Nanobody mutations against the ribonuclease P protein component

Target sequence: MKKKYRIKKYSEIDAVYRKRDAKNDSYFAVYQANDPEAKNFRFAMSIGTKYGNAVQRNLIKRRVRMIVSDLQDQFIINKLFLIVIRPKAKQLDYQEIKSKLTLLLKKSKLMENKNAKTL

Starting nanobody, numbered sequentially along its chain: QVQLVESGGALVQPGGSLRLSCAASGFTSRFSIRRWYRQAPGKEREWVAGIITLSGSTSYEDSVEGRFTISRDDARNTVYLQMNSLKPEDTAVYYCTKEPFDLERQTMDPYWGQGTQVTVSS

All structures and changes in binding described here are computed predictions, unconfirmed by measurement.

1. What does S59→P + Q106→G do, when binder S59 hydrogen-bonds to target R20, and binder Q106 touches target R6 and bonds to the I7 and M45 backbones? The pair is expected to hurt. No reliable complex emerges, perhaps because proline removes a hydroxyl while glycine loosens CDR3.

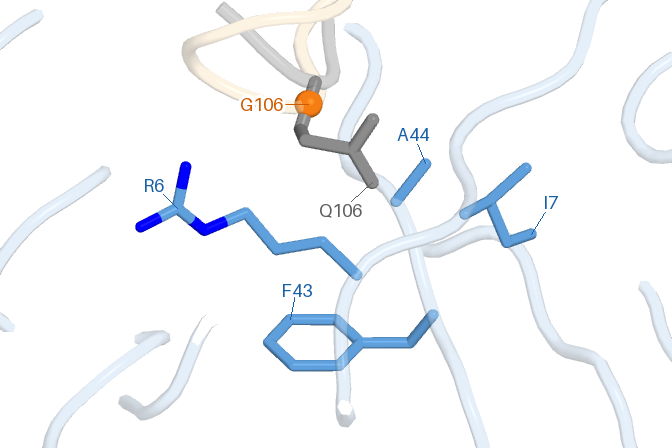
Q106→G near target R6, I7, F43 and A44, with the old side chain gray, the new one orange and target residues blue. In every panel, a dashed line is a polar contact in that particular model; the discussion ignores those that don't recur across predictions.

2. Binder I52 rests against target D14, Y17 and R18, and binder S59 against target R20; how does I52→Y + S59→W fare? It is expected to hurt. The binding mode is uncertain, but two aromatics may crowd CDR2 against the target helix.

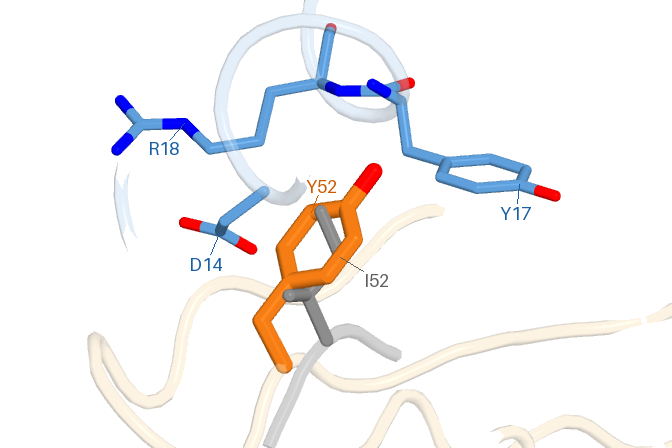
I52→Y beside target D14, Y17 and R18.

3. What follows from P110→D, at a CDR3 proline lying against target I47 and G48? This mutation is expected to help greatly, and it enters the current lead. The aspartate still touches target G48 and hydrogen-bonds to both the backbone and side chain of target T49, probably satisfying polar groups that proline's ring cannot.

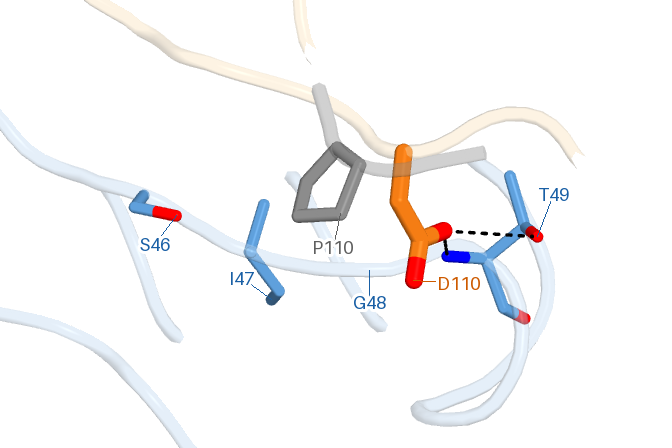
P110→D beside target S46, I47, G48 and T49.

4. How about E104→R + M108→Q, where binder E104's backbone bonds to target R6, and binder M108 touches target Y17 and S46 while pairing with the M45 and I47 backbones? Together they are expected to hurt badly. No dependable structure shows whether the charge reversal or the lost hydrophobic side chain matters more.

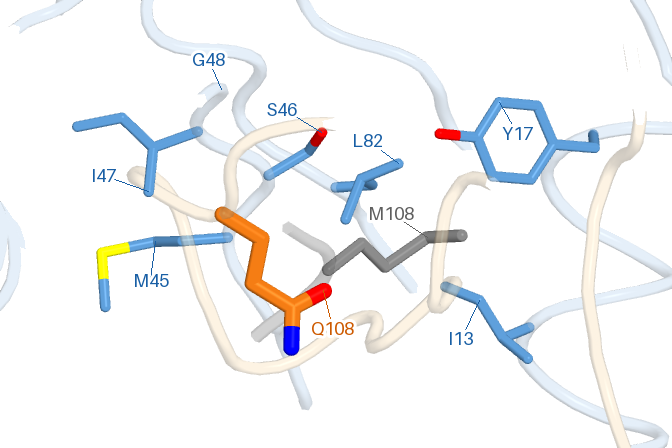
M108→Q overlaid on the earlier pose, near target I13, Y17 and M45 to G48.

5. What does M108→Q do alone, at the same methionine next to target Y17 and S46? It too is expected to hurt badly, leaving the binder's placement unresolved. In this background, methionine's nonpolar contact may steady the backbone pairing with the target strand.

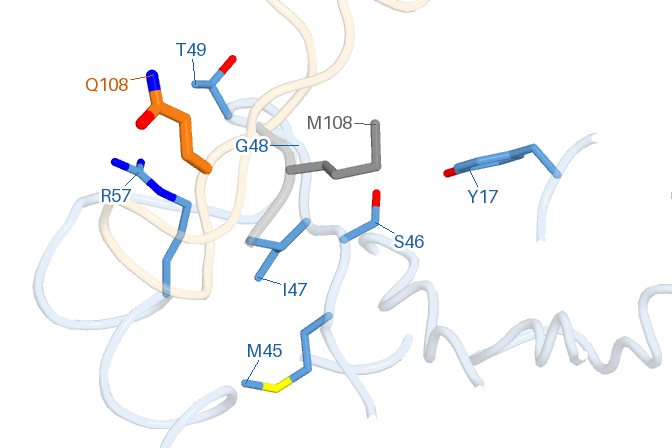
M108→Q on the earlier pose, near target Y17 and M45 to T49.

6. Binder S55 hydrogen-bonds to target D14, and binder T107 touches target K61; what comes of S55→T + T107→E? The step is expected to hurt severely. Glutamate could in principle pair with the lysine, but no trustworthy complex results. Threonine's added methyl may fit poorly at 55, though neither mutation is tested separately.

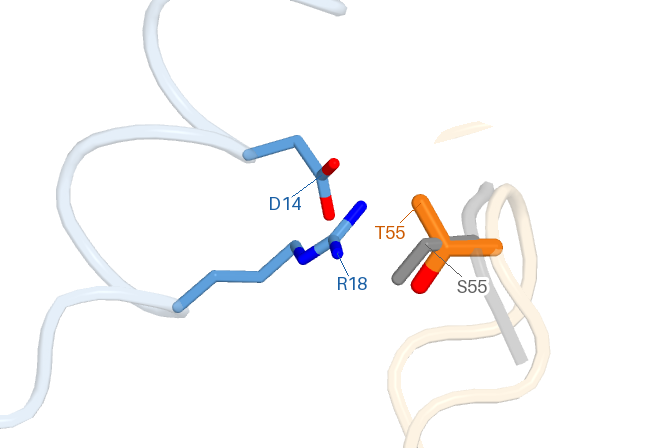
S55→T on the earlier pose, beside target D14 and R18.

7. What happens with F31→Y + Q106→Y, when binder F31 sits on target Y10, I13 and D14, and binder Q106 meets target M1, R6, I7 and M45? These tyrosines are expected to hurt greatly. Their contacts cannot be assigned; burying a hydroxyl at 31 or fitting a ring at 106 could be costly.

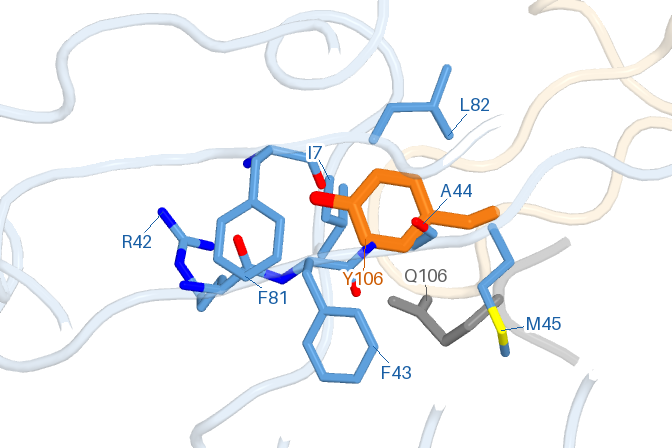
Q106→Y on the earlier pose, near target I7, R42 to M45, F81 and L82.

8. With binder S55 hydrogen-bonded to target D14 and binder E99 to target S46, how does S55→W + E99→R turn out? It is expected to hurt substantially. The model settles on no clear arrangement, possibly because both larger side chains disrupt short polar contacts.

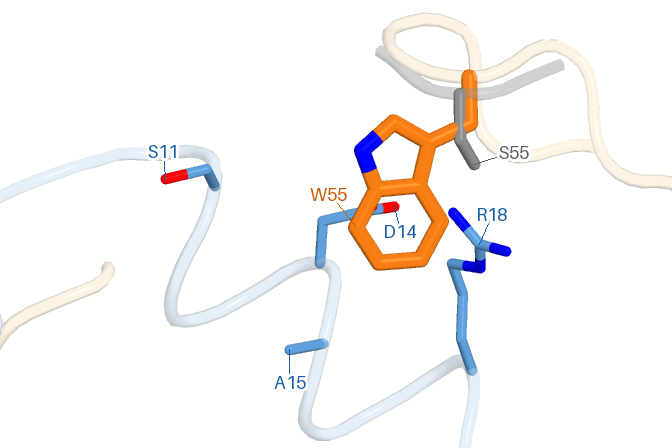
S55→W on the earlier pose, near target S11, D14, A15 and R18.

9. What of E104→R + Q106→G, replacing two residues that contact target R6, the second also reaching target M1, I7 and M45? The combination is expected to hurt badly, and its geometry is uncertain. Arginine may be repelled by the target's basic N-terminus, while glycine gives up all side-chain contact.

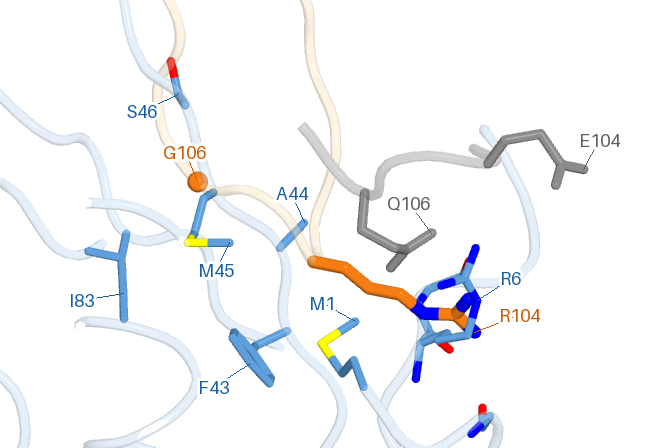
E104→R + Q106→G on the earlier pose, near target M1, K3, R6, I7 and M45.

10. How does F31→K + Q106→V fare, changing the ring on target Y10, I13 and D14 and the amide bonded to target I7? It is expected to hurt greatly. No convincing complex appears; plausibly lysine suits the hydrophobic patch poorly, and valine cannot replace the amide's hydrogen bond.

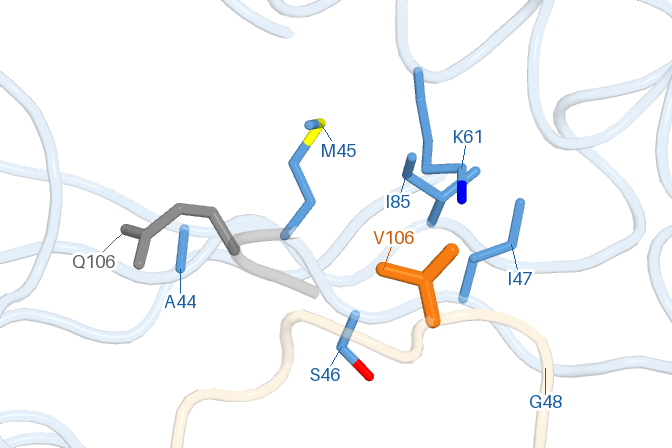
Q106→V on the earlier pose, near target A44 to G48 and K61.

11. Binder S59 now only grazes target R20, while binder L103 lies along target K8, K9 and Y10; what does S59→T + L103→I do? Though conservative, it is expected to hurt severely. Both replacements branch next to the backbone and might alter loop shape, but no reliable structure supports this.

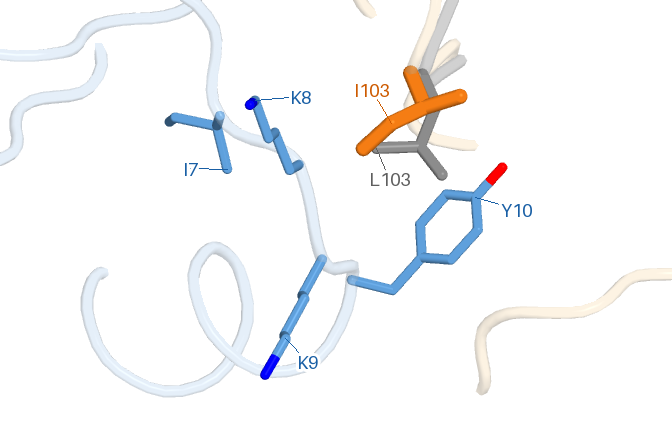
L103→I beside target I7, K8, K9 and Y10.

12. What is the effect of P100→V, at a CDR3 residue with no persistent target contact? It is expected to hurt badly. Valine makes no lasting contact either; binder F31 gains target Y17, and binder D110 stops resting on target G48. These small changes hardly explain the result, although proline may be bracing the loop.

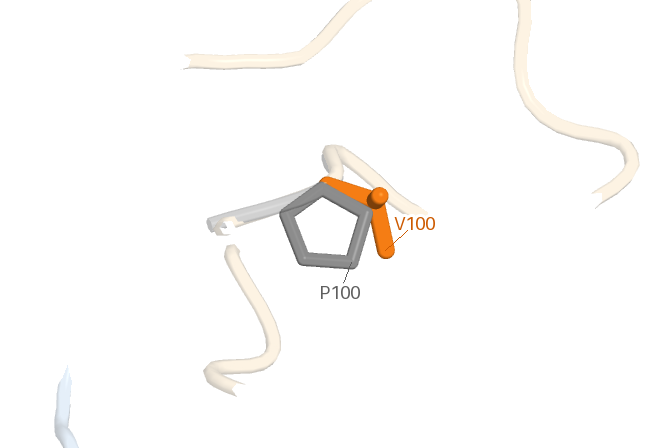
P100→V, with no target residue close enough to draw.

13. What comes of R105→S + M108→Q, given that binder R105 lies near the likewise positive target K61, and binder M108 contacts target Y17, M45, S46 and I47? The pair is expected to help and joins the current lead. The binder shifts: its S105 backbone bonds to target K61, while its Q108 hydrogen-bonds to target Y17 and S46 and keeps the I47 backbone pairing. Binder F31 gains target Y17, and binder F101 trades target Y10 and A44 for S46. Comparison with step 5 shows that R105→S makes the difference when glutamine is present, probably by relieving charge repulsion and letting CDR3 resettle.

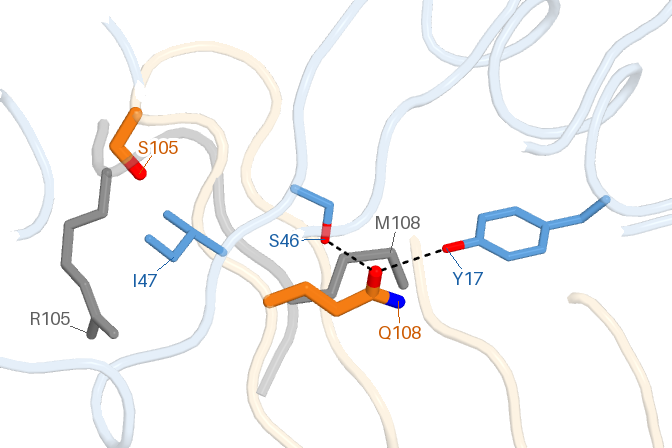
R105→S + M108→Q near target Y17, S46 and I47, with the old binder laid onto the new pose.

14. Binder S55 now bonds to target D14 through both backbone and side chain; what does S55→D do? This mutation is expected to hurt greatly. No firm placement is found, and the likely cause is a negative charge facing another where a hydrogen-bond donor used to be.

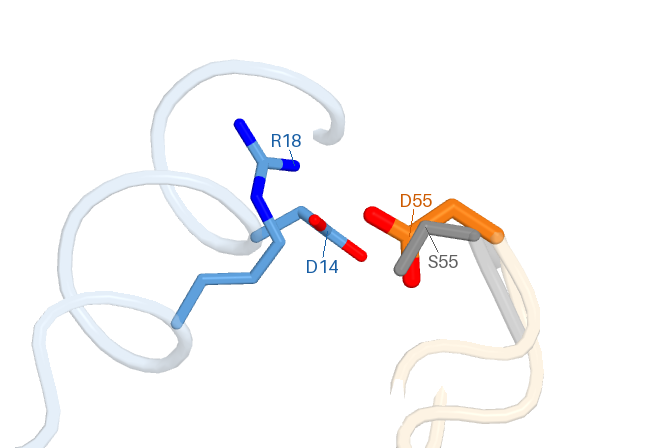
S55→D on the earlier pose, beside target D14 and R18.

15. How does F31→L + L54→W turn out, when binder F31 covers target Y10, I13, D14 and Y17, and binder L54 touches target Y10, S11 and D14? The step is expected to hurt severely. The new contacts are uncertain; leucine may underfill one site, or tryptophan overfill the other.

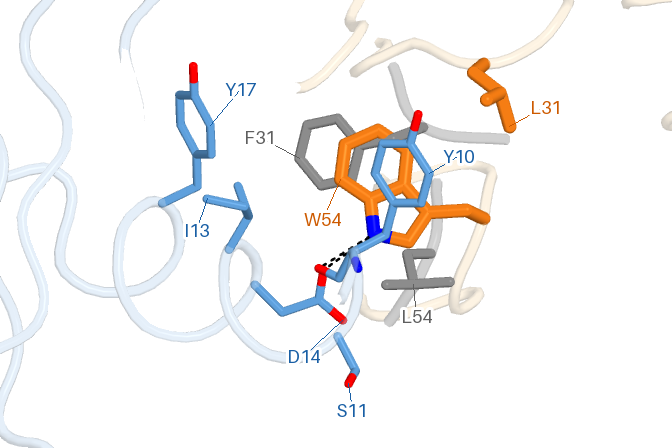
F31→L + L54→W near target Y10, S11, I13, D14 and Y17.

16. What about L103→N + Q108→L, where binder L103 nestles against target K8, K9, Y10 and I13, and binder Q108 bonds to target Y17, S46 and I47? It is expected to hurt badly and yields no dependable complex. Asparagine may sacrifice nonpolar packing, while leucine cannot make glutamine's side-chain hydrogen bonds.

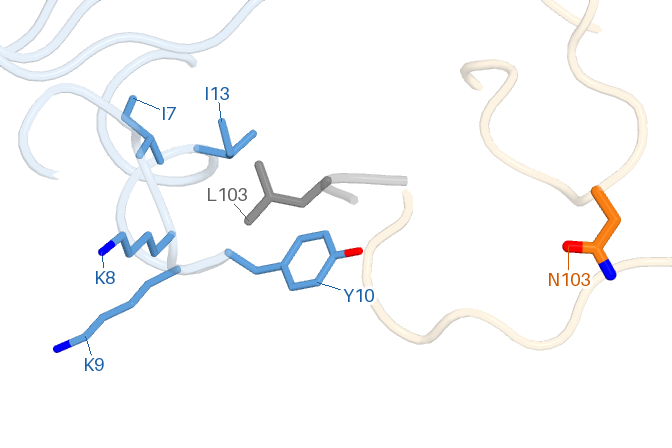
L103→N on the earlier pose, near target I7 to Y10 and I13.

17. Neither binder R34 nor P100 consistently touches the target, so what does R34→M + P100→V do? It is expected to help, and both mutations pass into the current lead. Neither new residue makes steady contact. Binder Q108 gains target G48 but loses its bonds to target Y17 and S46, and binder L54 leaves target S11. These contacts do not explain the gain. Removing positive charge may suit this basic target, but the lead has changed since step 12, so R34→M cannot take sole credit.

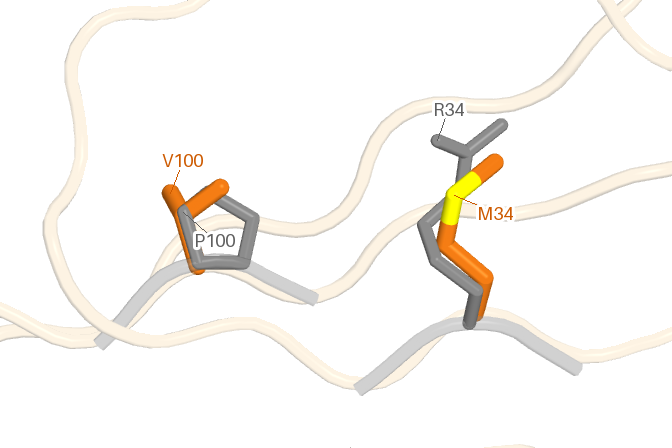
R34→M + P100→V, with no target residue near enough to show.

18. What follows from I52→W + Q108→H, with binder I52 against target Y17 and R18, and binder Q108 against target I47 and G48? The pair is expected to hurt. Tryptophan adds target D14 and R20, while histidine adds hydrogen bonds to target S46 and the T49 backbone. The extra contacts do not account for the outcome; strain or the burial of polar groups might outweigh them.

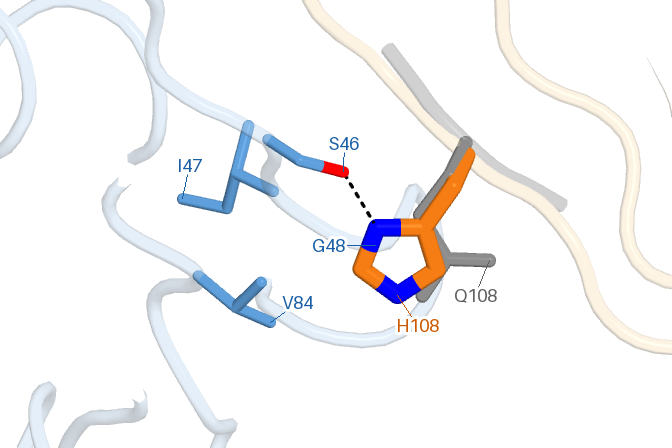
Q108→H beside target S46, I47, G48 and V84.

The best design comes from step 17 and carries R34→M + P100→V + R105→S + M108→Q + P110→D. Its interface is modelled with confidence, and it is predicted to bind far better than the starting nanobody.

Final sequence: QVQLVESGGALVQPGGSLRLSCAASGFTSRFSIMRWYRQAPGKEREWVAGIITLSGSTSYEDSVEGRFTISRDDARNTVYLQMNSLKPEDTAVYYCTKEVFDLESQTQDDYWGQGTQVTVSS

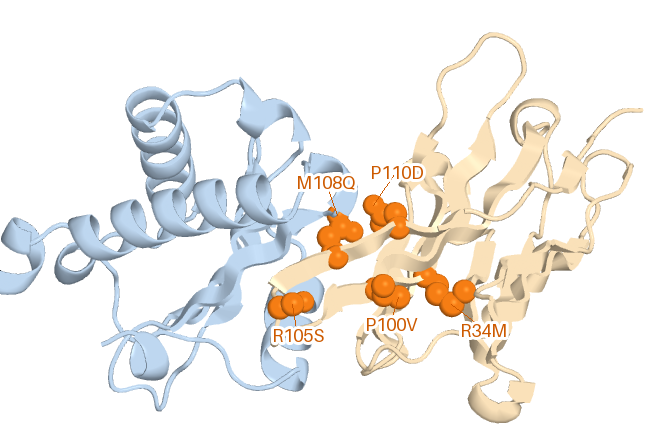
The final complex, with the target pale blue, the binder pale orange and side chains that differ from the start as orange spheres.

The predictions favor a binder that covers the target's Y10 to R18 helix with hydrophobic side chains: aromatic F31 and F101, and aliphatic I33, I52, L54 and L103. They also favor a small hydrogen-bond donor at binder 55, facing target D14. Most of these preferences rest on modelled contacts or paired mutations, so individual requirements remain tentative.

Along the target's M45 to G48 strand, the predictions favor backbone pairing through binder Q106 and Q108, with glutamine at 108 succeeding only alongside a small, neutral S105 near target K61. Aspartate is favored at binder 110, although in the final model it is binder D109 that bonds to target T49. Binder M34 and V100 are favored as a pair, without steady target contact. The predictions argue against an acid facing target D14, positive charge near target K61, and bulky aromatic replacements in CDR2.